Designing a minibinder against cyclomaltodextrinase

The target is cyclomaltodextrinase from Actinomycetes.

Target sequence: MAWIDHAIFWHVYPLGFAGVDIRGEQEKGDGLTRLRSSLDYLIALGCNGLLLGPIFASQTHGYDTIDHLRIDPRLGTEEDFDALVADCQEKGIALVLDGVFSHVAEGFVRPELIGEGVFEGHGDLKRLRHEDPACQAYVAEVMRYWLDRGASGWRLDAAYSVSNEFWAKVLPPVREAHPDAWILGEVIHGDYPAIVEESGMDSVTQYELWKACWSALHDANFFELEWSVRRHMEFLEHFIPNTFVGNHDVTRIASKVGQDKAVLAAVLLLTMPGIPSIYYGDELGMEGVKEERMGGDDAVRPSWTEPGESSVLGVWKSLIALRRQHSWLVNATVETLELENERYCYRVQQRGGQDFLEVELSLFDAPTAIIRNAQQEVIWQR

Starting binder sequence: MSLYPDIPPVEDPEELAAWIKKNFGLDDDTEISPEQLKDFFEVLNGDIPYDPTKEDTFSISKLKR

Backbone model:
């Protein structure tokens, strides 16, 4: 079993987590040291992976990179990164970094690698010269550098906006140096299996399942979700997708569907096959609405204060513990047992074994969820 | 992709709409425009991708009611 098959990620946007004013005058900060102080919380939640948003020197929000080889001074130093890596290794936490290789800020330290055009109409986000072998070599060098320093993998930001041919040139030298690294592409829609095969990535962000999950709960109609689960089963024949109910780019699940239905989203996430990631604060029932404007992501990228106990946190901890006790869930098969507008019952079956779970989601009267083991005993409900 | 081998043809829009409503849990009086009907059919057949960023256009749960 690869290490990734057991991973459950806590997903953090570091500049927000650290309370940095991303549009203010830049000041040296201690964001990575603050993140280190939360690693015991990550473990207590039940996670064993840390999926980070951008940590490299940038102009504002981290996705406007100035230098891929320099830690953002607002988050700390390279020595602070080494300390984070050392703590993660000691605690058994896999560390996945966010690589912004589609575009860069105007002040990028390698201006000869800037190509023509901008990212999605953003004049301040200059596209790299992806067709240039020097650019391809540079990106592979950056990826190897941080893996050499102890990162376990990469999230490739806006991978959908860069050709599969580019990735097919960049990734082989990275793989040769680091055969165990996990490479996740940000992909919104399309032929996920073909993208994975042609690019050489290990996985992509499963946005289809994410959308179907919140739509089913919001609209009280499980049929689209069940259809999306069938597609998810087809993807699993080729790769294991990254699954989530929220991230740094979307309205929080509790805002989309309400607190009670967000519990059902957590049940779905943690019983479905895939590599799950949990966006920081969703385990606390945090609310936040993304807007389509400058600064419209700020509401879903808040500062972090270590929480006390809560019923919502207790729900997430118990579901994560349940998933860890059923490690075969990562690539389980899913069979529909019952399907109605407001009721969805499915079986997640261990491949090549006898174990399974049966999950019942219901929106009739009030949102409820029940999980039964192979002996038909209720092992979780809310 | 042939998850639904019995789906009516797009050339029979009344039968296709009725089939969609039955198989995707929509009320009989749900209004589905001809463009939505065509897009739904094409997504189900794999002719166009399912786009998770579209909240108010082609989505099984978002068909006009």
């Amino acid at each position: 079993m690869a290490w990734i098959d057991h991973a459950i990620f806590w997903h953090v946007y570091p500049l927000g987590f650290a309370g940095v004013d991303i549009r203010g005058e830049q000041e040296k900060g201690d964001g990575l040291t603050r993140l280190r102080s939360s690693l015991d919380y990550l473990i207590a939640l039940g996670c064993n992976g840390l999926l980070l948003g951008p940590i490299f020197a940038s102009q504002t929000h981290g996705y406007d990179t100035i230098d891929h080889l320099r830690i953002d001074p607002r988050l700390g130093t390279e020595e602070d990164f080494d300390a984070l890596v050392a703590d993660c290794q000691e605690k058994g936490i896999a560390l996945v970094l966010d690589g912004v290789f589609s575009h860069v800020a105007e002040g990028f330290v390698r201006p000869e690698l800037i190509g023509e055009g901008v990212f999605e109409g953003h004049g301040d986000l200059k596209r790299l010269r992806h067709e240039d072998p020097a650019c391809q070599a540079y990106v592979a060098e950056v990826m190897r550098y941080w893996l050499d320093r102890g990162a376990s993998g990469w999230r490739l930001d806006a991978a959908y906006s860069v050709s599969n041919e580019f990735w097919a040139k960049v990734l082989p030298p990275v793989r040769e140096a680091h055969p165990d690294a996990w490479i996740l592409g940000e992909v919104i829609h399309g032929d996920y299996p073909a993208i994975v095969e042609e690019s050489g990535m290990d996985s992509v962000t499963q946005y289809e399942l994410w959308k179907a999950c919140w739509s089913a709960l919001h609209d009280a109609n499980f049929f689209e979700l069940e259809w999306s689960v069938r597609r998810h089963m087809e993807f699993l024949e080729h790769f294991i997708p990254n699954t989530f109910v929220g991230n740094h780019d979307v309205t929080r699940i509790a805002s989309k569907v309400g607190q009670d239905k967000a519990v059902l989203a957590a049940v779905l996430l943690l019983t479905m096959p895939g590599i799950p990631s949990i966006y920081y604060g969703d385990e606390l029932g945090m609310e936040g609405v993304k807007e389509e404007r400058m600064g419209g992501d700020d509401a879903v990228r808040p500062s972090w204060t270590e929480p006390g106990e809560s019923s919502v946190l207790g729900v997430w901890k118990s579901l994560i513990a349940l998933r860890r006790q059923h490690s075969w869930l990562v690539n389980a098969t899913v069979e529909t047992l019952e399907l109605e507008n407001e009721r969805y019952c499915y079986r997640v079956q261990q491949r090549g074994g006898q174990d399974f779970l049966e999950v019942e989601l219901s929106l009739f009267d009030a949102p409820t969820a029940i999980i039964r083991n192979a002996q038909q005993e209720v092992i979780w409900q809310r | 992709m042939s998850l639904y081998p019995d789906i009516p043809p797009v050339e029979d829009p009344e039968e296709l709409a009725a089939w969609i409503k039955k198989n995707f849990g929509l009320d009989d009086d749900t209004e589905i425009s001809p463009e939505q009907l065509k897009d739904f059919f094409e997504v189900l057949n794999g002719d166009i991708p399912y786009d998770p960023t579209k909240e108010d256009t082609f989505s099984i749960s978002k068909l006009k009611r």

All structures and outcomes described here are predictions from a structural model, and none has been verified by experiment.

Q: Binder Tyr4 rests on target Trp227. Binder Ser59 hydrogen-bonds to target Lys211, and Ser61 to target Asp219 and Glu224. What is Y4H/S59T/S61K predicted to do to the interaction?

A: It is expected to loosen it, so the starting design remains the running best. The variant has no reliable docked position. Lysine may be too large for the site of Ser61, and histidine offers less nonpolar surface than tyrosine, but the three effects cannot be separated.

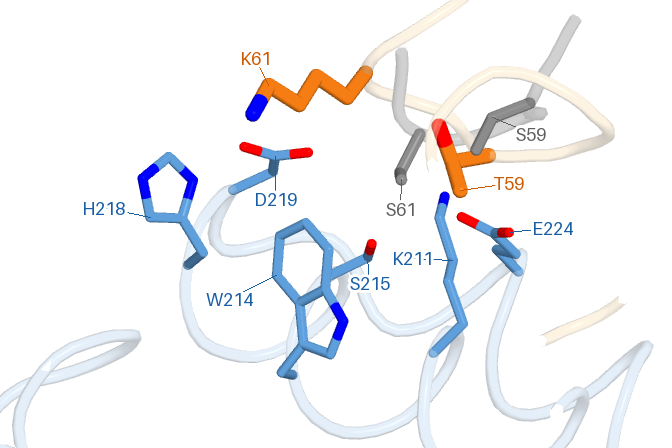
S61K and S59T laid onto the earlier design's pose near target Lys211, Asp219 and Glu224, with old side chains gray, new ones orange and target residues blue. In every panel, a dashed line is a polar contact in that particular model; the description keeps to bonds found in a majority of the models.

Q: Binder Gly25 makes a backbone hydrogen bond to target Asn341, while loop residues Glu55 and Arg65 have no steady contact. Is G25E/E55K/R65M a neutral change for predicted binding?

A: No, it is predicted to be detrimental and is dropped. The model cannot place this binder with confidence. Glycine allows backbone shapes that other residues resist, so glutamate might distort the loop at Asn341, although either accompanying mutation could be responsible.

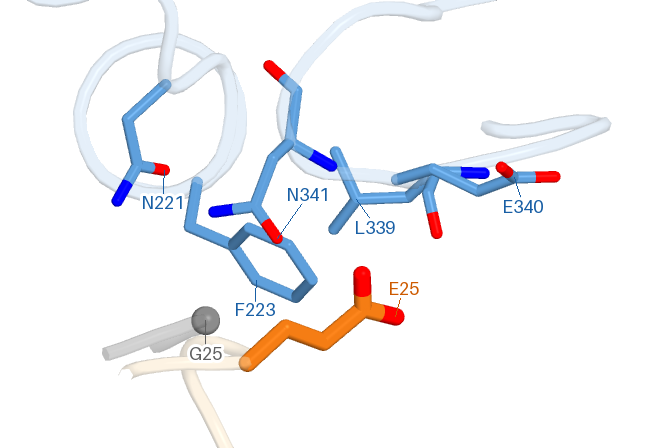
G25E laid onto the earlier design's pose near target Asn221, Phe223 and Asn341.

Q: In the binder's loops, Leu26 grazes target Asn221, Asp51 lies against target His189, and Glu55 has no steady partner. Is L26V/D51L/E55R predicted to bind weaker than the running best, or stronger?

A: Weaker, the model predicts, and the starting design stays. No dependable pose emerges. Leucine may suit the polar His189 less well than aspartate does. Both variants that make position 55 positive have now fared poorly, but neither isolates that change.

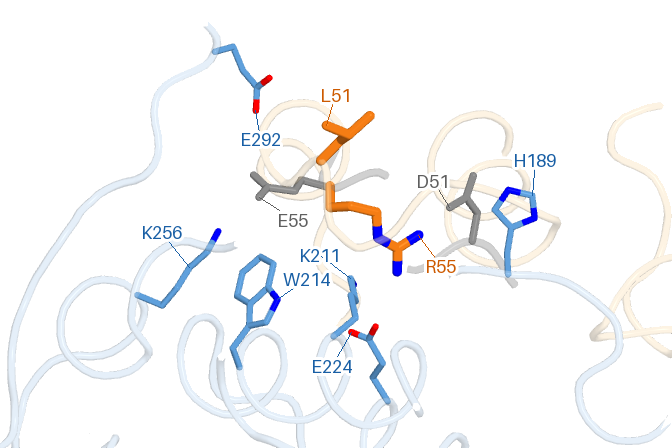
E55R and D51L with target His189, Lys211 and Trp214.

Q: Binder Leu3 leans on target Arg230, and Asp39, in the binder's second helix, makes no lasting contact. How is L3K/D39I expected to affect the interaction?

A: It is predicted to tighten it, and the variant becomes the running best. Neither Lys3 nor Ile39 touches the target steadily, so the contacts do not explain the gain. An effect on the binder's own fold is possible.

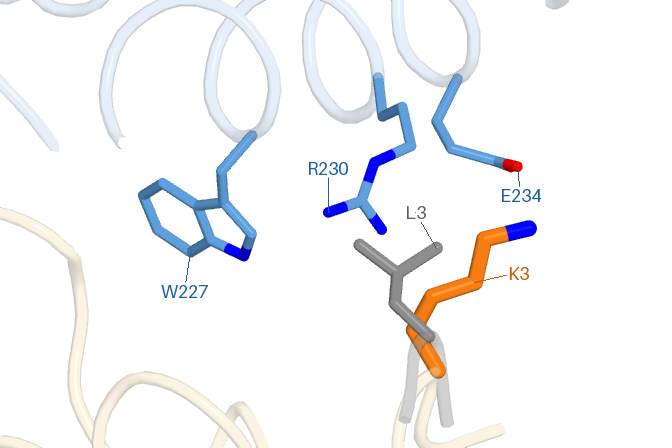
L3K with target Trp227, Arg230 and Glu234.

Q: Binder Tyr4 now lies on target Trp227 and hydrogen-bonds to target Arg230. Lys64, in the binder's third helix, brushes target Asp219 and Ala220. Does Y4I/K64Y leave predicted binding unchanged?

A: No, it is strongly detrimental in the model and is discarded. The binder's placement becomes uncertain. Isoleucine has neither tyrosine's ring nor its hydroxyl, and Tyr64 removes a positive charge near the acidic Asp219. Either loss could matter.

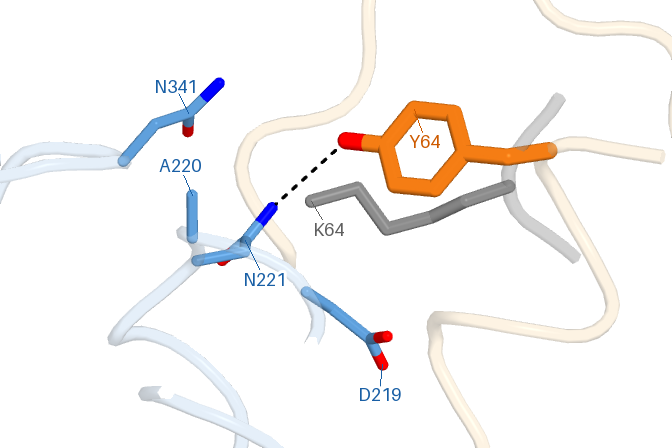
K64Y with target Asp219, Ala220 and Asn221.

Q: Binder Pro49 sits in a loop, only just reaching target His189 and Gly190. Would the P49D variant be expected to bind weaker than the running best, or stronger?

A: Stronger, according to the prediction, and Asp49 is carried forward. It hydrogen-bonds to His189 and nestles against both His189 and Gly190. Elsewhere, binder Phe24 gains contact with target Glu224. This single mutation probably helps because a short carboxylate can accept a hydrogen bond from histidine, which proline's side chain cannot.

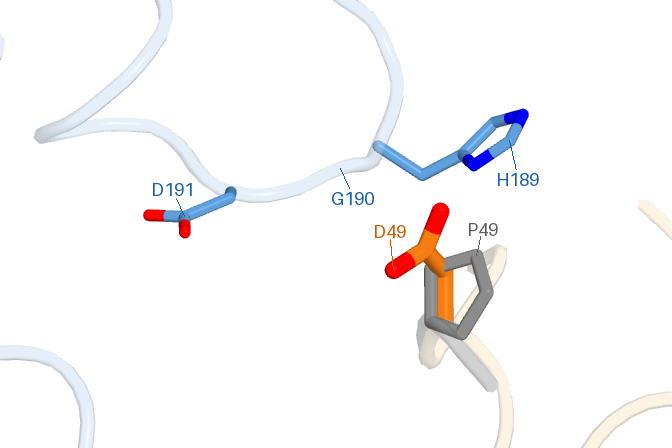
P49D with target His189, Gly190 and Asp191.

Q: Binder Lys3 has no steady contact, and Ser61 in the third helix now only skims target Lys211, Ser215 and Asp219. What does K3E/S61N do to the modelled interaction?

A: It is predicted to loosen it greatly, and the running best stands. Glu3 lies against target Arg230, and Asn61 hydrogen-bonds to target Ser215 and presses on Asp219, while binder Phe24 loses target Glu224. Added contacts evidently need not improve a design. The larger residue at 61 may shift the binder, though this pair cannot establish that.

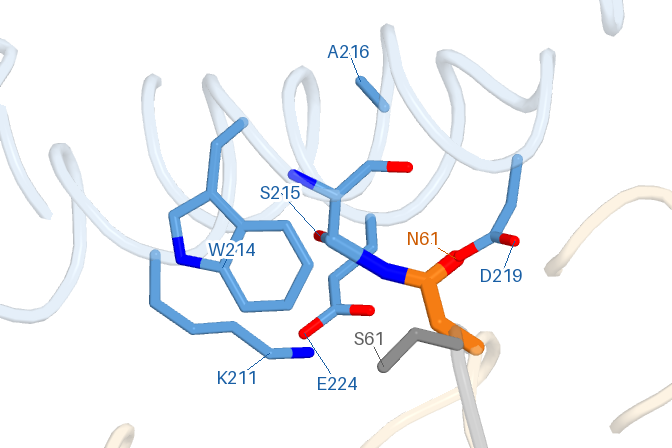
S61N with target Lys211, Ser215, Asp219 and Glu224.

Q: Binder Leu26 lightly touches target Asn221. Binder Tyr50 lies against target Glu208 and Trp227 and hydrogen-bonds to Glu224, while binder Asp51 hydrogen-bonds to target His189. Is L26Y/Y50F/D51N neutral for computed binding?

A: No, the prediction is a large loss, and it is not kept. No trustworthy complex forms in the model. Two of the mutations look conservative, yet they remove a hydroxyl and a charge from one interface loop. Those losses, or the added bulk at 26, may be the cause.

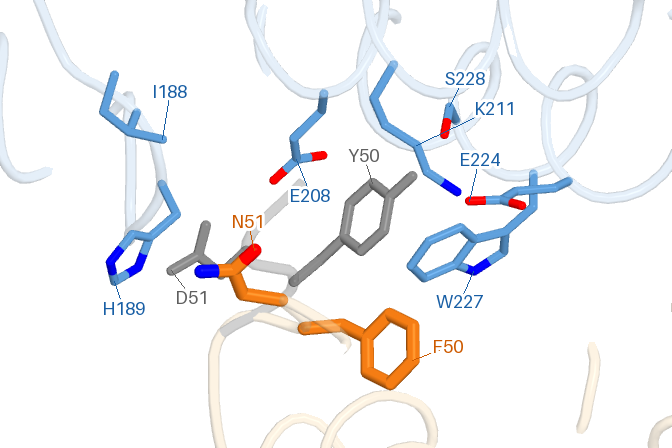
Y50F and D51N laid onto the earlier design's pose near target His189, Glu208, Glu224 and Trp227.

Q: Binder Tyr4 contacts target Trp227 and Arg230. Phe24, in the binder's first helix, fits against target Phe223, Glu224 and Trp227, with a backbone hydrogen bond to Asn221. Binder Ile60 bonds to target Glu224 through the backbone. Is Y4I/F24W/I60V predicted to bind weaker than the running best, or stronger?

A: Far weaker, as modelled, so the running best is unchanged. The model finds no convincing pose. Tryptophan may overfill the space that holds Phe24, and Y4I appeared in an earlier poor variant, but no one mutation can be blamed.

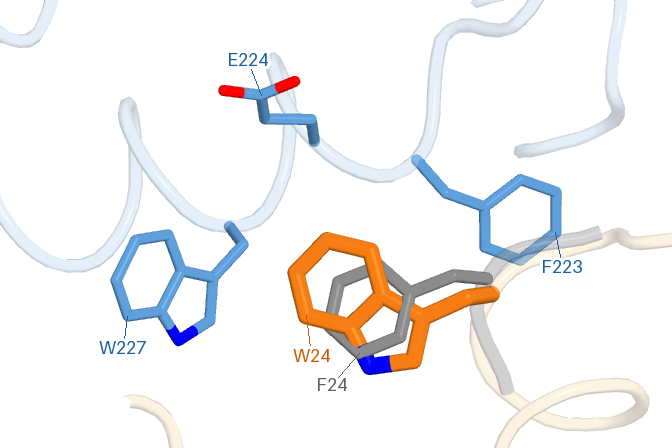
F24W with target Phe223, Glu224 and Trp227.

Q: Binder Ser61 still makes only glancing contact with target Lys211, Ser215 and Asp219. What is S61N alone predicted to do to the interaction?

A: It is expected to loosen it, and serine stays. Asn61 hydrogen-bonds to target Ser215 and Asn221, touches Asp219 and makes a backbone bond to Glu224, while binder Lys3 gains a salt bridge with target Glu234. These gains do not account for the decline. Every variant with lysine or asparagine at 61 has fared poorly, which suggests that the site prefers a small side chain.

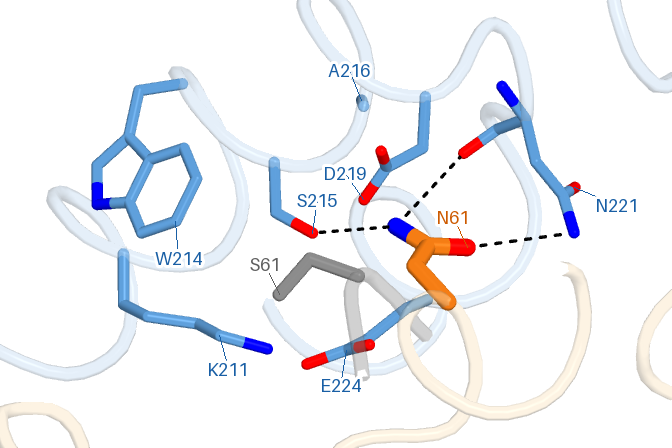
S61N with target Ser215, Asp219, Asn221 and Glu224.

Q: Binder Leu26 grazes target Asn221, binder Asp49 hydrogen-bonds to target His189, and binder Pro52 tucks against target Ile188, Tyr207 and Lys211. Is L26Y/D49S/P52I a neutral change?

A: No, it is predicted to be very harmful and is set aside. The binder has no well-defined position. The variant gives up the helpful aspartate and a proline that probably stiffens the loop against a largely nonpolar patch. Tyr26 may also contribute.

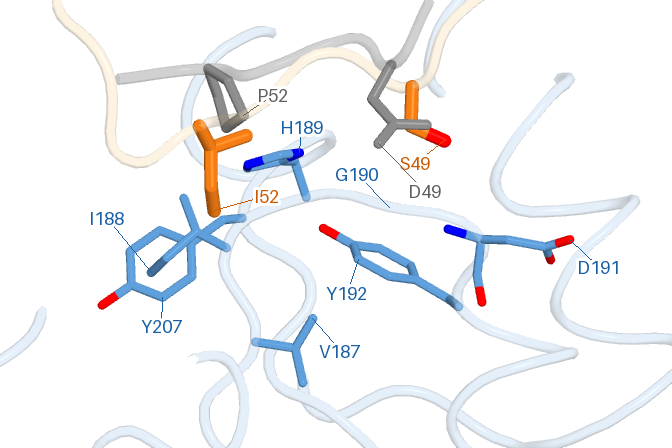
P52I and D49S laid onto the earlier design's pose near target Ile188, His189, Gly190 and Tyr207.

Q: Binder Phe58, in the loop before the third helix, rests against target Trp227. Would F58K be expected to bind weaker than the running best, or stronger?

A: Much weaker, by prediction, so Phe58 is retained. This one mutation is enough to leave the pose unresolved. A flexible, charged lysine is probably a poor substitute for a ring against tryptophan, and phenylalanine may also support the binder's own fold.

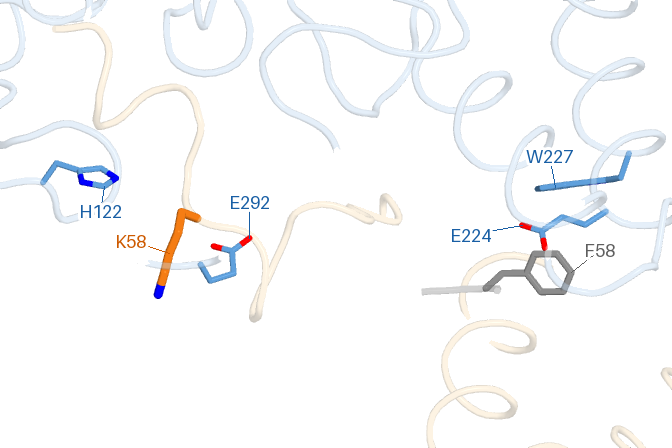
F58K laid onto the earlier design's pose near target Glu224 and Trp227.

Q: Binder Lys3 lacks a steady partner, Asn23 in the binder's first helix brushes target Phe223, and binder Ile60 makes a backbone hydrogen bond to target Glu224. How is K3E/N23R/I60V expected to affect the interaction?

A: It is predicted to tighten it greatly, making this the running best. Glu3 forms a salt bridge with target Arg230. Arg23 forms one with target Glu226, despite lying near the like-charged Arg230. Val60 keeps the backbone bond and also settles against Glu224.

Elsewhere, binder Pro52, Thr53 and Glu55 gain contact with target His189, Tyr207 and Lys211, respectively. Binder Phe24 and Tyr50 lose their links to target Glu224, and binder Asp51 loses its hydrogen bond to His189. The two charge pairs plausibly drive the gain, but this variant isolates neither. K3E and I60V each appeared in a poor variant earlier, so their company matters.

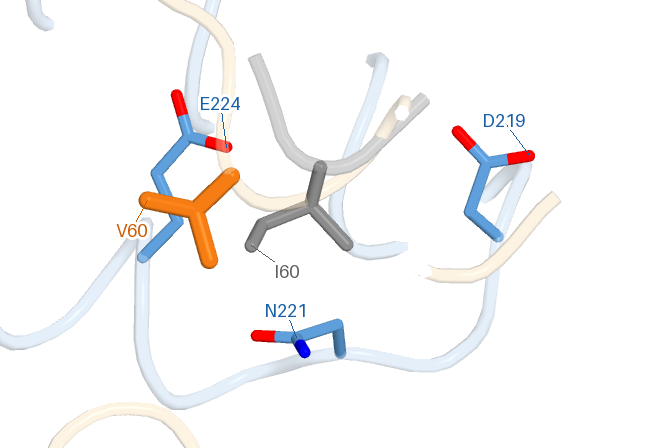
I60V with target Asp219, Asn221 and Glu224.

Q: Binder Arg23 pairs with target Glu226 while sitting close to target Arg230. Is R23Q neutral for predicted binding?

A: No, it is predicted to be strongly detrimental, and Arg23 stays. Gln23 merely grazes target Phe223 and Arg230. Binder Glu55 also stops resting on target Lys211 and Trp214, and binder Ser61 loses a hydrogen bond to Lys211. The salt bridge appears to be worth more than any repulsion from Arg230, and it may steady the whole pose.

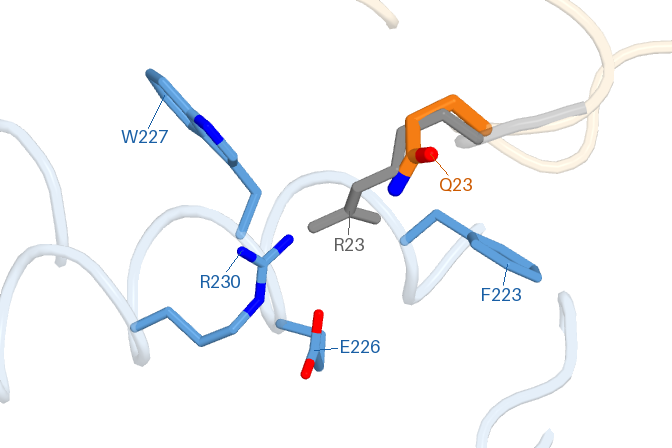
R23Q with target Phe223, Glu226 and Arg230.

The best design overall carries L3E/N23R/D39I/P49D/I60V. It has a confidently modelled interface and is predicted to bind far better than the start.

Final binder sequence: MSEYPDIPPVEDPEELAAWIKKRFGLDDDTEISPEQLKIFFEVLNGDIDYDPTKEDTFSVSKLKR

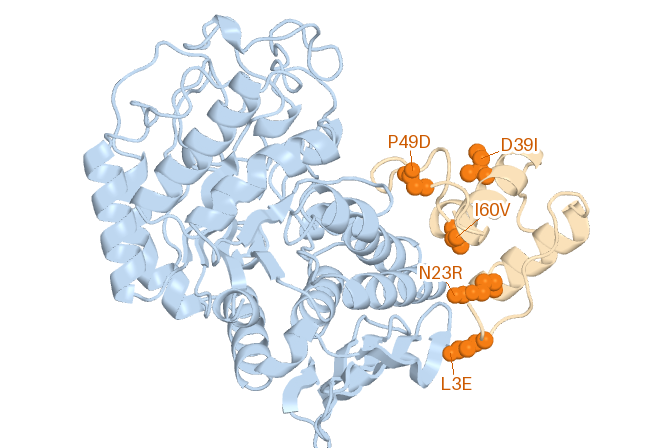
The whole final complex, with the target pale blue, the binder pale orange and side chains that differ from the start shown as orange spheres.

The predictions favor a nonpolar cluster around target Trp227, supplied by binder Phe24, Val43, Leu44, Tyr50 and Phe58. Around it they favor matched charges: arginine at binder position 23 for target Glu226 and, on less direct evidence, Glu3 for target Arg230, Glu55 for target Lys211 and Arg65 for target Asp219. Target His189 suits aspartate at binder position 49, with Pro52 covering target Ile188 and Tyr207. The small binder Ser61 bonds to target Lys211, Ser215 and Glu224, while binder Phe24, Gly25 and Val60 add backbone hydrogen bonds.

The clearest changes to avoid, each tested alone, are lysine in place of binder Phe58, glutamine in place of Arg23 and asparagine in place of Ser61. Replacing binder Tyr4, Gly25, Leu26, Asp51 or Pro52 also looks risky in the model, though those positions changed only alongside others.